Side-chain replacements in a minibinder against a halobacterial DUF7344 protein

A phenylalanine on one of the target's helices lay at the heart of the binding site, with leucines nearby and charged side chains around the rim. The target was a DUF7344 domain-containing protein from Halobacteria, and the binder was a helical miniprotein of 69 residues. All structures and binding outcomes described here were predicted by computer, and none was measured.

Target sequence: MSAKKSVEAGDSLSELFDALRHVYRRRILMTVAQQNSQDEDDITSESIADGNDDALEHLQLELYHIHLPKLADAGFIDWDRDSGVITRGPRFGEIEPLLRLMHNHQDELPDDWP

Starting binder sequence: MSELERRYYRFFRERFGFSEEEAREGAREAVAAYRKVVPEDEPPGEDLVLMMTLAGLVILARLEARRRQ

Modelled complex:
């Protein structure tokens, strides 16, 4: 039986670092952790929270071209490009305990979280 | 211990209250993971506190899981 621990700390931690380095990706994952099915527009409006239509449009482009593909490729979300629906991906369970801890320890996180 | 590893160690001791062994082992692991994402020829960026916090939370979750075994 070659039962390696399914996660070597260095490899798993580096994937979490890469996914969570950007504020938009942190916001996406935290939102999906609270509600399994999310729309791109709902995530975008929560992320900006200032009502600026130009900034919202730029955020939507970044989400579509950079952040959602990155999280989907890592398996943390499932993203339906046609409908804009975002759901938890097959590997979401690997990051969900961390997201829960981030939520519970919000006072201990940097000022720009999430 | 490298300068970066010392920063992780102190952060883990002060912010998370990890034991000396936990903080040393955790810092070594966290720096190795950090360097897979941020190459050594690049100085630690302004996201260092973020990365130390993420690492501490992962380690904390592991320690809590081990206590239940």
């Amino acid at each position: 039986m070659s039962a390696k621990k399914s996660v070597e700390a260095g490899d798993s931690l580096s994937e979490l670092f890469d996914a969570l380095r950007h504020v938009y990706r942190r916001r996406i994952l935290m939102t999906v952790a609270q509600q399994n099915s999310q729309d791109e527009d709902d995530i975008t409006s929560e992320s900006i929270a200032d009502g600026n239509d130009d900034a919202l449009e730029h955020l939507q482009l970044e989400l579509y071209h950079i952040h959602l593909p990155k999280l989907a490729d890592a398996g943390f979300i499932d993203w339906d490009r046609d409908s804009g629906v975002i759901t938890r991906g097959p590997r979401f369970g690997e990051i969900e305990p961390l997201l829960r801890l981030m939520h519970n320890h919000q006072d201990e996180l940097p000022d720009d979280w999430p | 211990m490298s300068e970066l590893e010392r920063r992780y160690y102190r952060f883990f001791r002060e912010r998370f209250g990890f034991s000396e062994e936990e903080a040393r082992e955790g810092a070594r692991e966290a720096v190795a993971a950090y360097r897979k994402v941020v190459p050594e020829d690049e100085p630690p960026g302004e996201d260092l506190v973020l990365m130390m916090t993420l690492a501490g939370l992962v380690i904390l979750a592991r320690l809590e899981a081990r206590r239940r075994q």

In the starting model, that phenylalanine, target F17, was surrounded by A33 and Y34 from the binder's second helix and by M51, L54 and A55 from its third. The third helix also reached target L98, L101, M102, L109 and W113. At the rim, binder K36 and D47 formed salt bridges with target D11 and R21, respectively. Each step made one replacement in the parent, meaning the best design up to that point, and was judged against it.

1. V38W lowered predicted affinity, and the starting design remained the parent. Binder V38 sat in the loop after the second helix and only grazed target R21. The tryptophan variant could not be placed on the target with confidence, so its contacts were unknown. A large indole ring may have been hard to accommodate at this edge of the site.

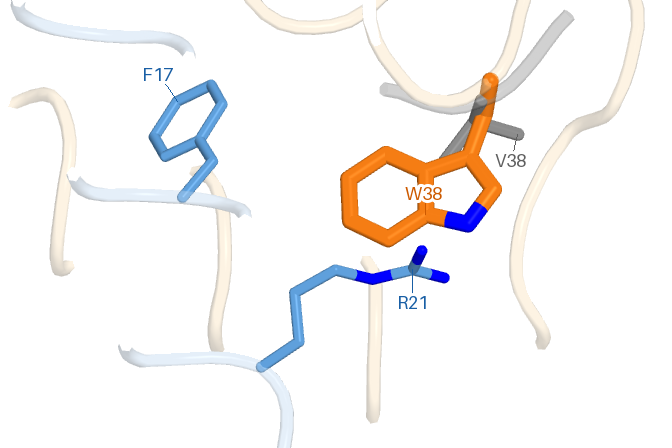
Close-up of V38W laid onto the parent's pose, with the old side chain in gray, the new one in orange, and target F17 and R21 in blue. Throughout, dashed lines are the polar contacts of just the one model drawn; the text counts only contacts that most of the models share.

2. L60R was predicted to bind more tightly and became the new parent. The leucine, on the third helix, had no consistent partner on the target, whereas the arginine just reached target H105. Elsewhere, binder V37 traded target R21 for D18, binder L54 traded target F17 for M102, and binder L50 picked up target P110. A long, charged side chain plausibly suited this polar border better than leucine did, although its direct contact was slight.

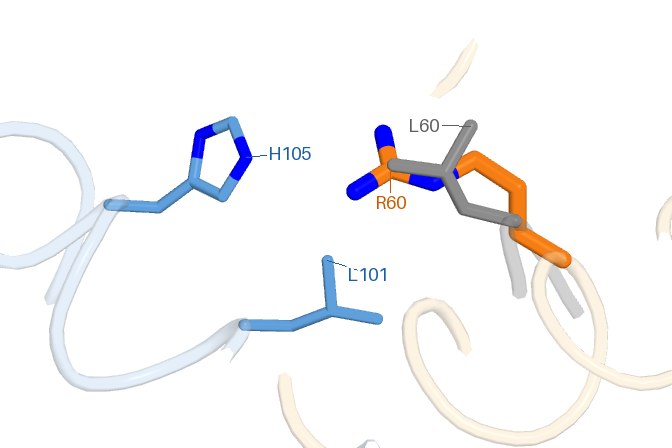
L60R shown beside target L101 and H105.

3. With K36Y, the modelled interface deteriorated, so the lysine stayed. Both side chains lay against target S14 from the second helix. Binder V37 regained target R21, but binder Y34 lost touch with target F17. The replacement also removed a positive charge near target D11, which may have mattered even though this parent did not show the salt bridge seen at the start.

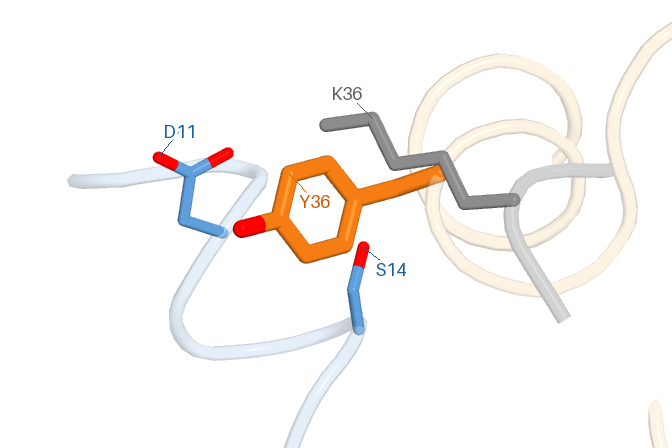
K36Y shown with target D11 and S14.

4. A33L raised predicted affinity and was carried forward alongside L60R. On the second helix, the alanine had touched target L13, S14 and F17, and the leucine kept L13 and S14. The packing around target F17 was rearranged, with binder L54 and V58 gaining contact as Y34 and A55 lost it, and binder V37 again met target R21. The larger aliphatic side chain probably filled the space beside target L13 more fully, though the shifts around it could also have contributed.

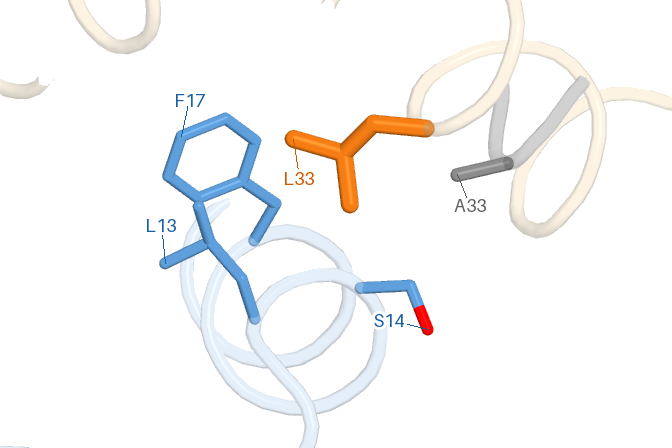
A33L shown against target L13, S14 and F17.

5. L57S was predicted to impair binding severely and was dropped. Binder L57, on the third helix, had rested against target L101 and H105, and the serine variant gave no reliable bound arrangement. Serine is short and polar and favors helices less than leucine does, so the loss of nonpolar packing was a likely cause.

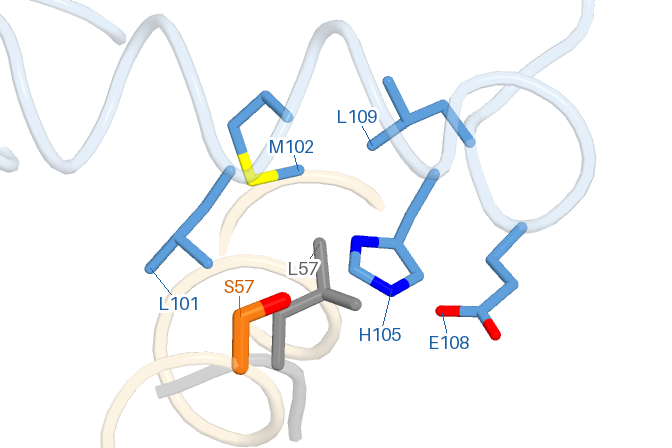
L57S shown among target L101, M102, H105, E108 and L109.

6. Predicted affinity fell sharply with M51Y, and the parent was kept. Like the methionine, the tyrosine reached from the third helix to target F17 and R21. Its neighbors fared less well: binder L54 lost target L20, and binder V58 lost target F17. This suggested that a flexible methionine fitted a space where a rigid ring disturbed the packing farther along the helix.

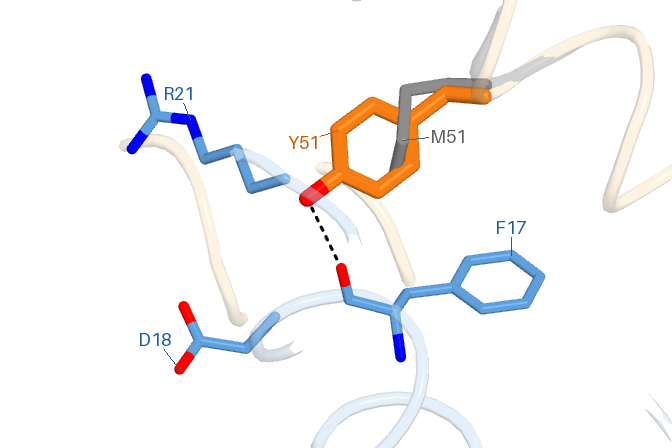
M51Y shown next to target F17, D18 and R21.

7. The K36W variant was predicted to bind far more weakly and was set aside. The tryptophan preserved the lysine's contact with target S14, added one with E15 and formed a hydrogen bond to D11, so the contacts alone did not explain the result. Both aromatic replacements at this position removed a positive charge beside an acidic stretch of the target, which offered a plausible common cause.

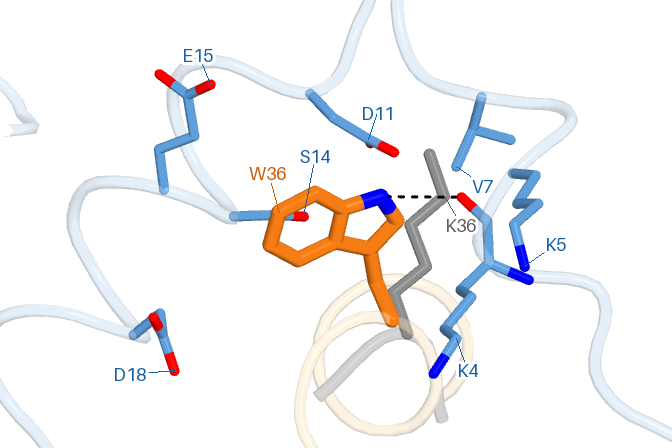
K36W shown with nearby target residues, including D11, S14, E15 and D18.

8. T53K made the modelled interface much worse, and the threonine was retained. Either residue at this third-helix position leaned on target L109, and in the variant binder A55 and V58 even gained target F17 and L13, respectively. No lost contact accounted for the decline. One possibility was the cost of holding a charged group against a leucine with no salt bridge to compensate.

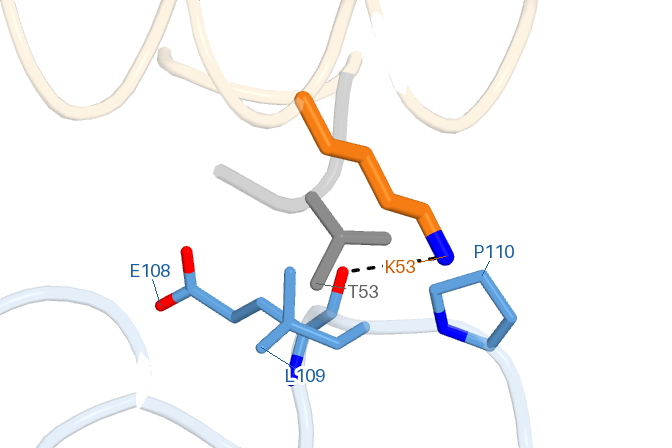
T53K shown alongside target E108, L109 and P110.

9. V37R left predicted affinity about where it was, and the parent stood. The valine, on the second helix, had contacted target S14, D18 and R21, while the arginine contacted S14, E15 and D18. Although it lay beside acidic residues, the arginine formed no salt bridge, so a seemingly complementary charge brought no clear benefit.

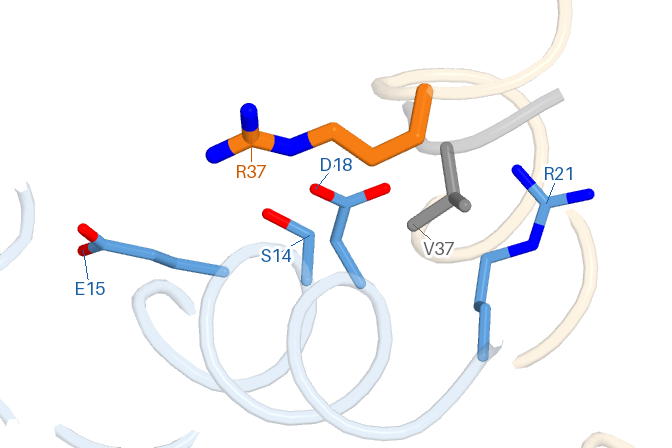
V37R shown with target S14, E15, D18 and R21.

10. V49I made no appreciable difference to predicted binding and was not adopted. Valine and isoleucine alike only brushed target P110 from the early part of the third helix. Farther along, binder V58, A61 and R62 gained contacts with target V7, K4 and E8, respectively. These additions near the target's amino terminus apparently counted for little.

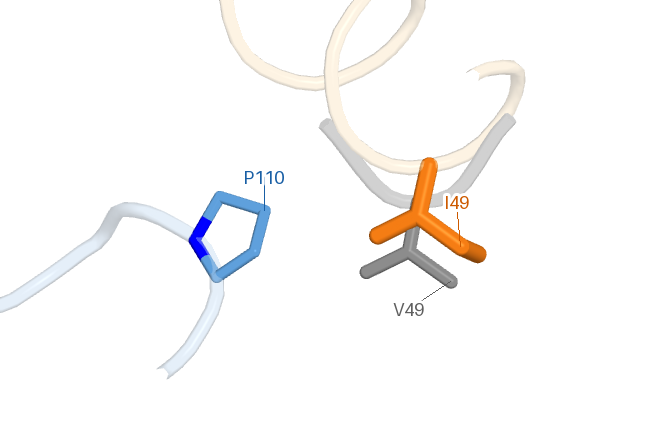
V49I shown near target P110.

11. With L50F, the modelled interface improved, and the replacement joined A33L and L60R in the parent. The leucine, on the third helix, had touched target R26, P110 and W113. The phenylalanine kept these and extended to target L20, M102 and L109. Meanwhile, binder L54 exchanged target L20 for L98, and binder A55 returned to target F17. The ring appeared to fit this largely nonpolar pocket better than leucine, although wider contact did not by itself establish the cause of the gain.

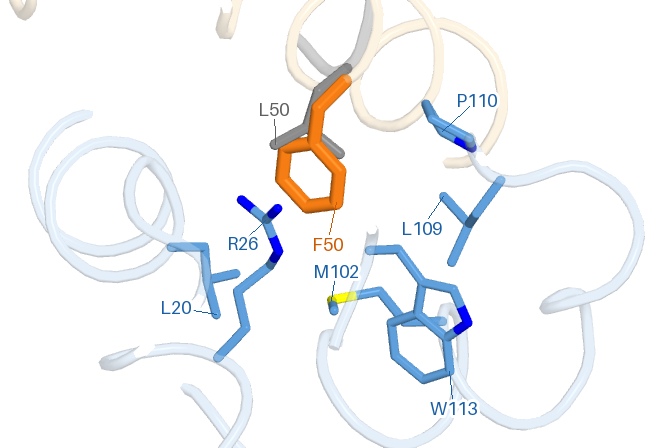
L50F shown among target L20, R26, M102, L109, P110 and W113.

12. L57P caused a steep fall in predicted affinity and was discarded. Proline still met target L101 and H105, as leucine had, but binder F50 lost target L20, M102 and L109. New contacts from binder F16 to target E108 and from binder L54 to target W113 did not compensate. Proline lacks the backbone amide hydrogen that a helix uses for hydrogen bonding, so it probably distorted the third helix.

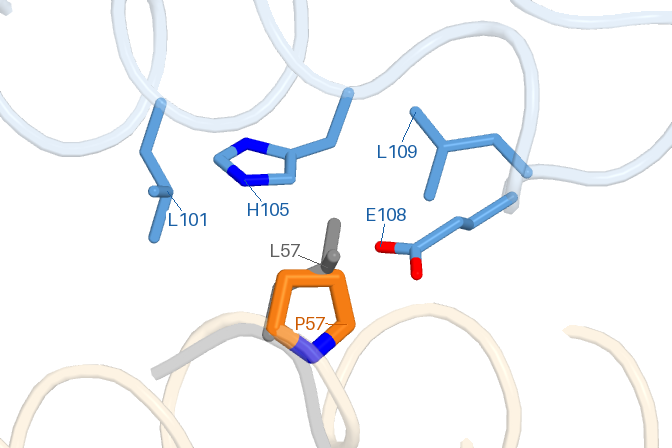
L57P shown with target L101, H105, E108 and L109.

13. L57K was predicted to weaken binding greatly, leaving the parent unchanged. The lysine lay along target H105, hydrogen-bonded to its backbone and formed a salt bridge with target E108. However, it gave up the leucine's contact with target L101, while binder F50 lost target L109 and binder L54 lost target M102. Together with the serine and proline results, this pointed to a need for a nonpolar, helix-compatible side chain that new polar bonds could not replace.

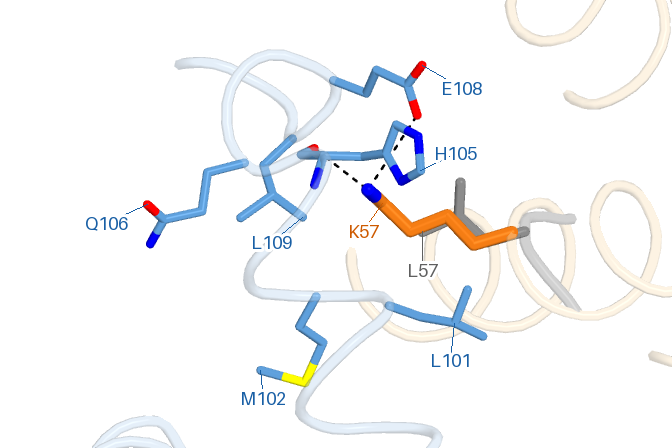
L57K shown beside target L101, M102, H105, Q106, E108 and L109.

14. Predicted affinity held roughly steady with R62Q, and the arginine was kept. Late in the third helix, binder R62 had made only glancing contact with target L13, and the glutamine had no persistent partner. Neither the charge nor the length of the side chain seemed important at so peripheral a position.

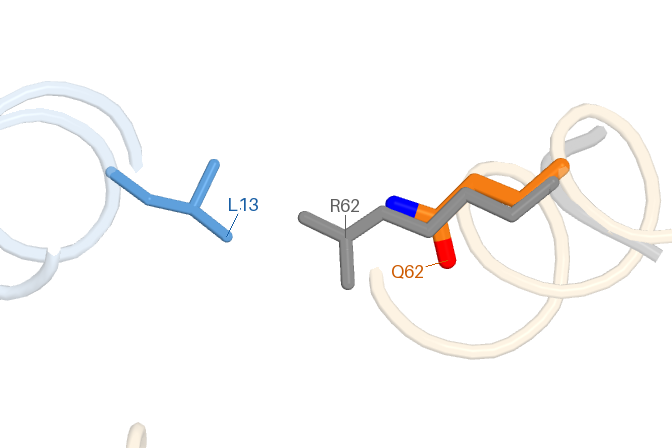
R62Q shown near target L13.

15. F50G was predicted to bind about as well as the parent, which kept its phenylalanine. The ring's broad contact with target L20, R26, M102, L109, P110 and W113 shrank to a faint touch on P110 and W113. Binder M51 and L54 both gained contact with target W113 and may have partly compensated. Still, the contacts did not explain why glycine matched phenylalanine when leucine had not, and the result argued against a simple rule that more bulk was better here.

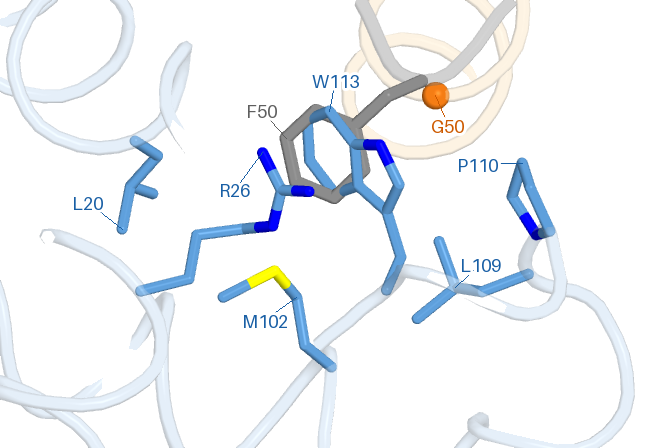
F50G shown with target L20, R26, M102, L109, P110 and W113.

16. V38W, now made in the A33L/L50F/L60R parent, was again predicted to impair binding and was not kept. This time the variant could be placed on the target. The tryptophan pressed against target R21, which the valine had scarcely reached, and the salt bridge from binder D47 to that arginine disappeared. The ring may therefore have gained its contact at the expense of a more useful charge pair.

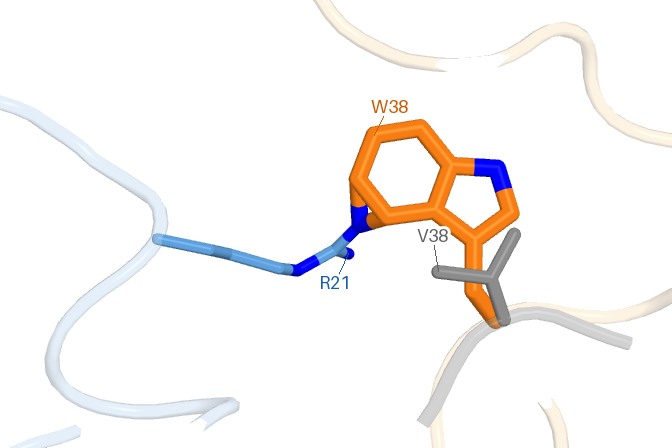
V38W shown next to target R21.

The best design of the series was A33L/L50F/L60R, which had a confidently modelled interface and was predicted to bind far more tightly than the start.

Final binder sequence: MSELERRYYRFFRERFGFSEEEAREGAREAVALYRKVVPEDEPPGEDLVFMMTLAGLVIRARLEARRRQ

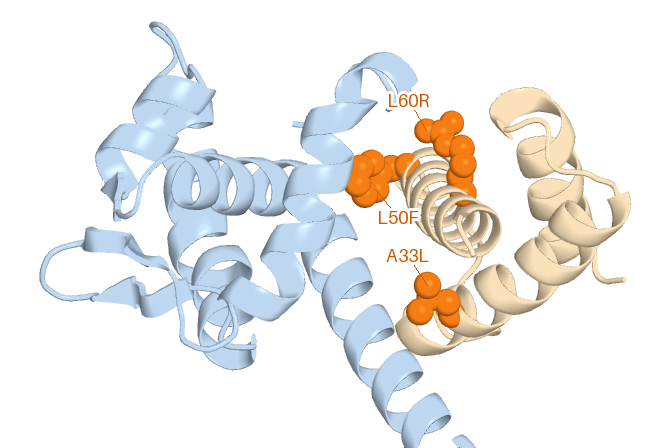
The whole final complex, with the target in pale blue, the binder in pale orange, and the side chains of A33L/L50F/L60R as orange spheres.

For this target, the predictions favored a nonpolar core carried mainly by an intact third helix. Binder M51, L54, A55 and V58 gathered around target F17, joined from the second helix by L33, where leucine outperformed alanine. Position 51 did much better with flexible methionine than with tyrosine, and position 57, against target L101 and H105, strongly preferred leucine to every alternative tried. Threonine suited position 53 beside target L109. At position 50, facing the pocket around target W113, phenylalanine was favored over leucine, although the glycine result indicated that a ring was not essential.

Around that core, the predictions favored polar partners for the target's rim. In the final model, binder K36 paired with target D11, binder E42 and D47 paired with target R21, and binder R15 hydrogen-bonded to the backbone of target E108. Binder R60 by then formed a hydrogen bond to target H105 and a salt bridge with target E108. Binder positions 37, 49 and 62 each tolerated the one replacement tried, without benefit. The changes to avoid, by these predictions, were aromatic rings at 36, tryptophan at 38, tyrosine at 51, lysine at 53, and serine, lysine or proline at 57, even where the new side chain added contacts of its own.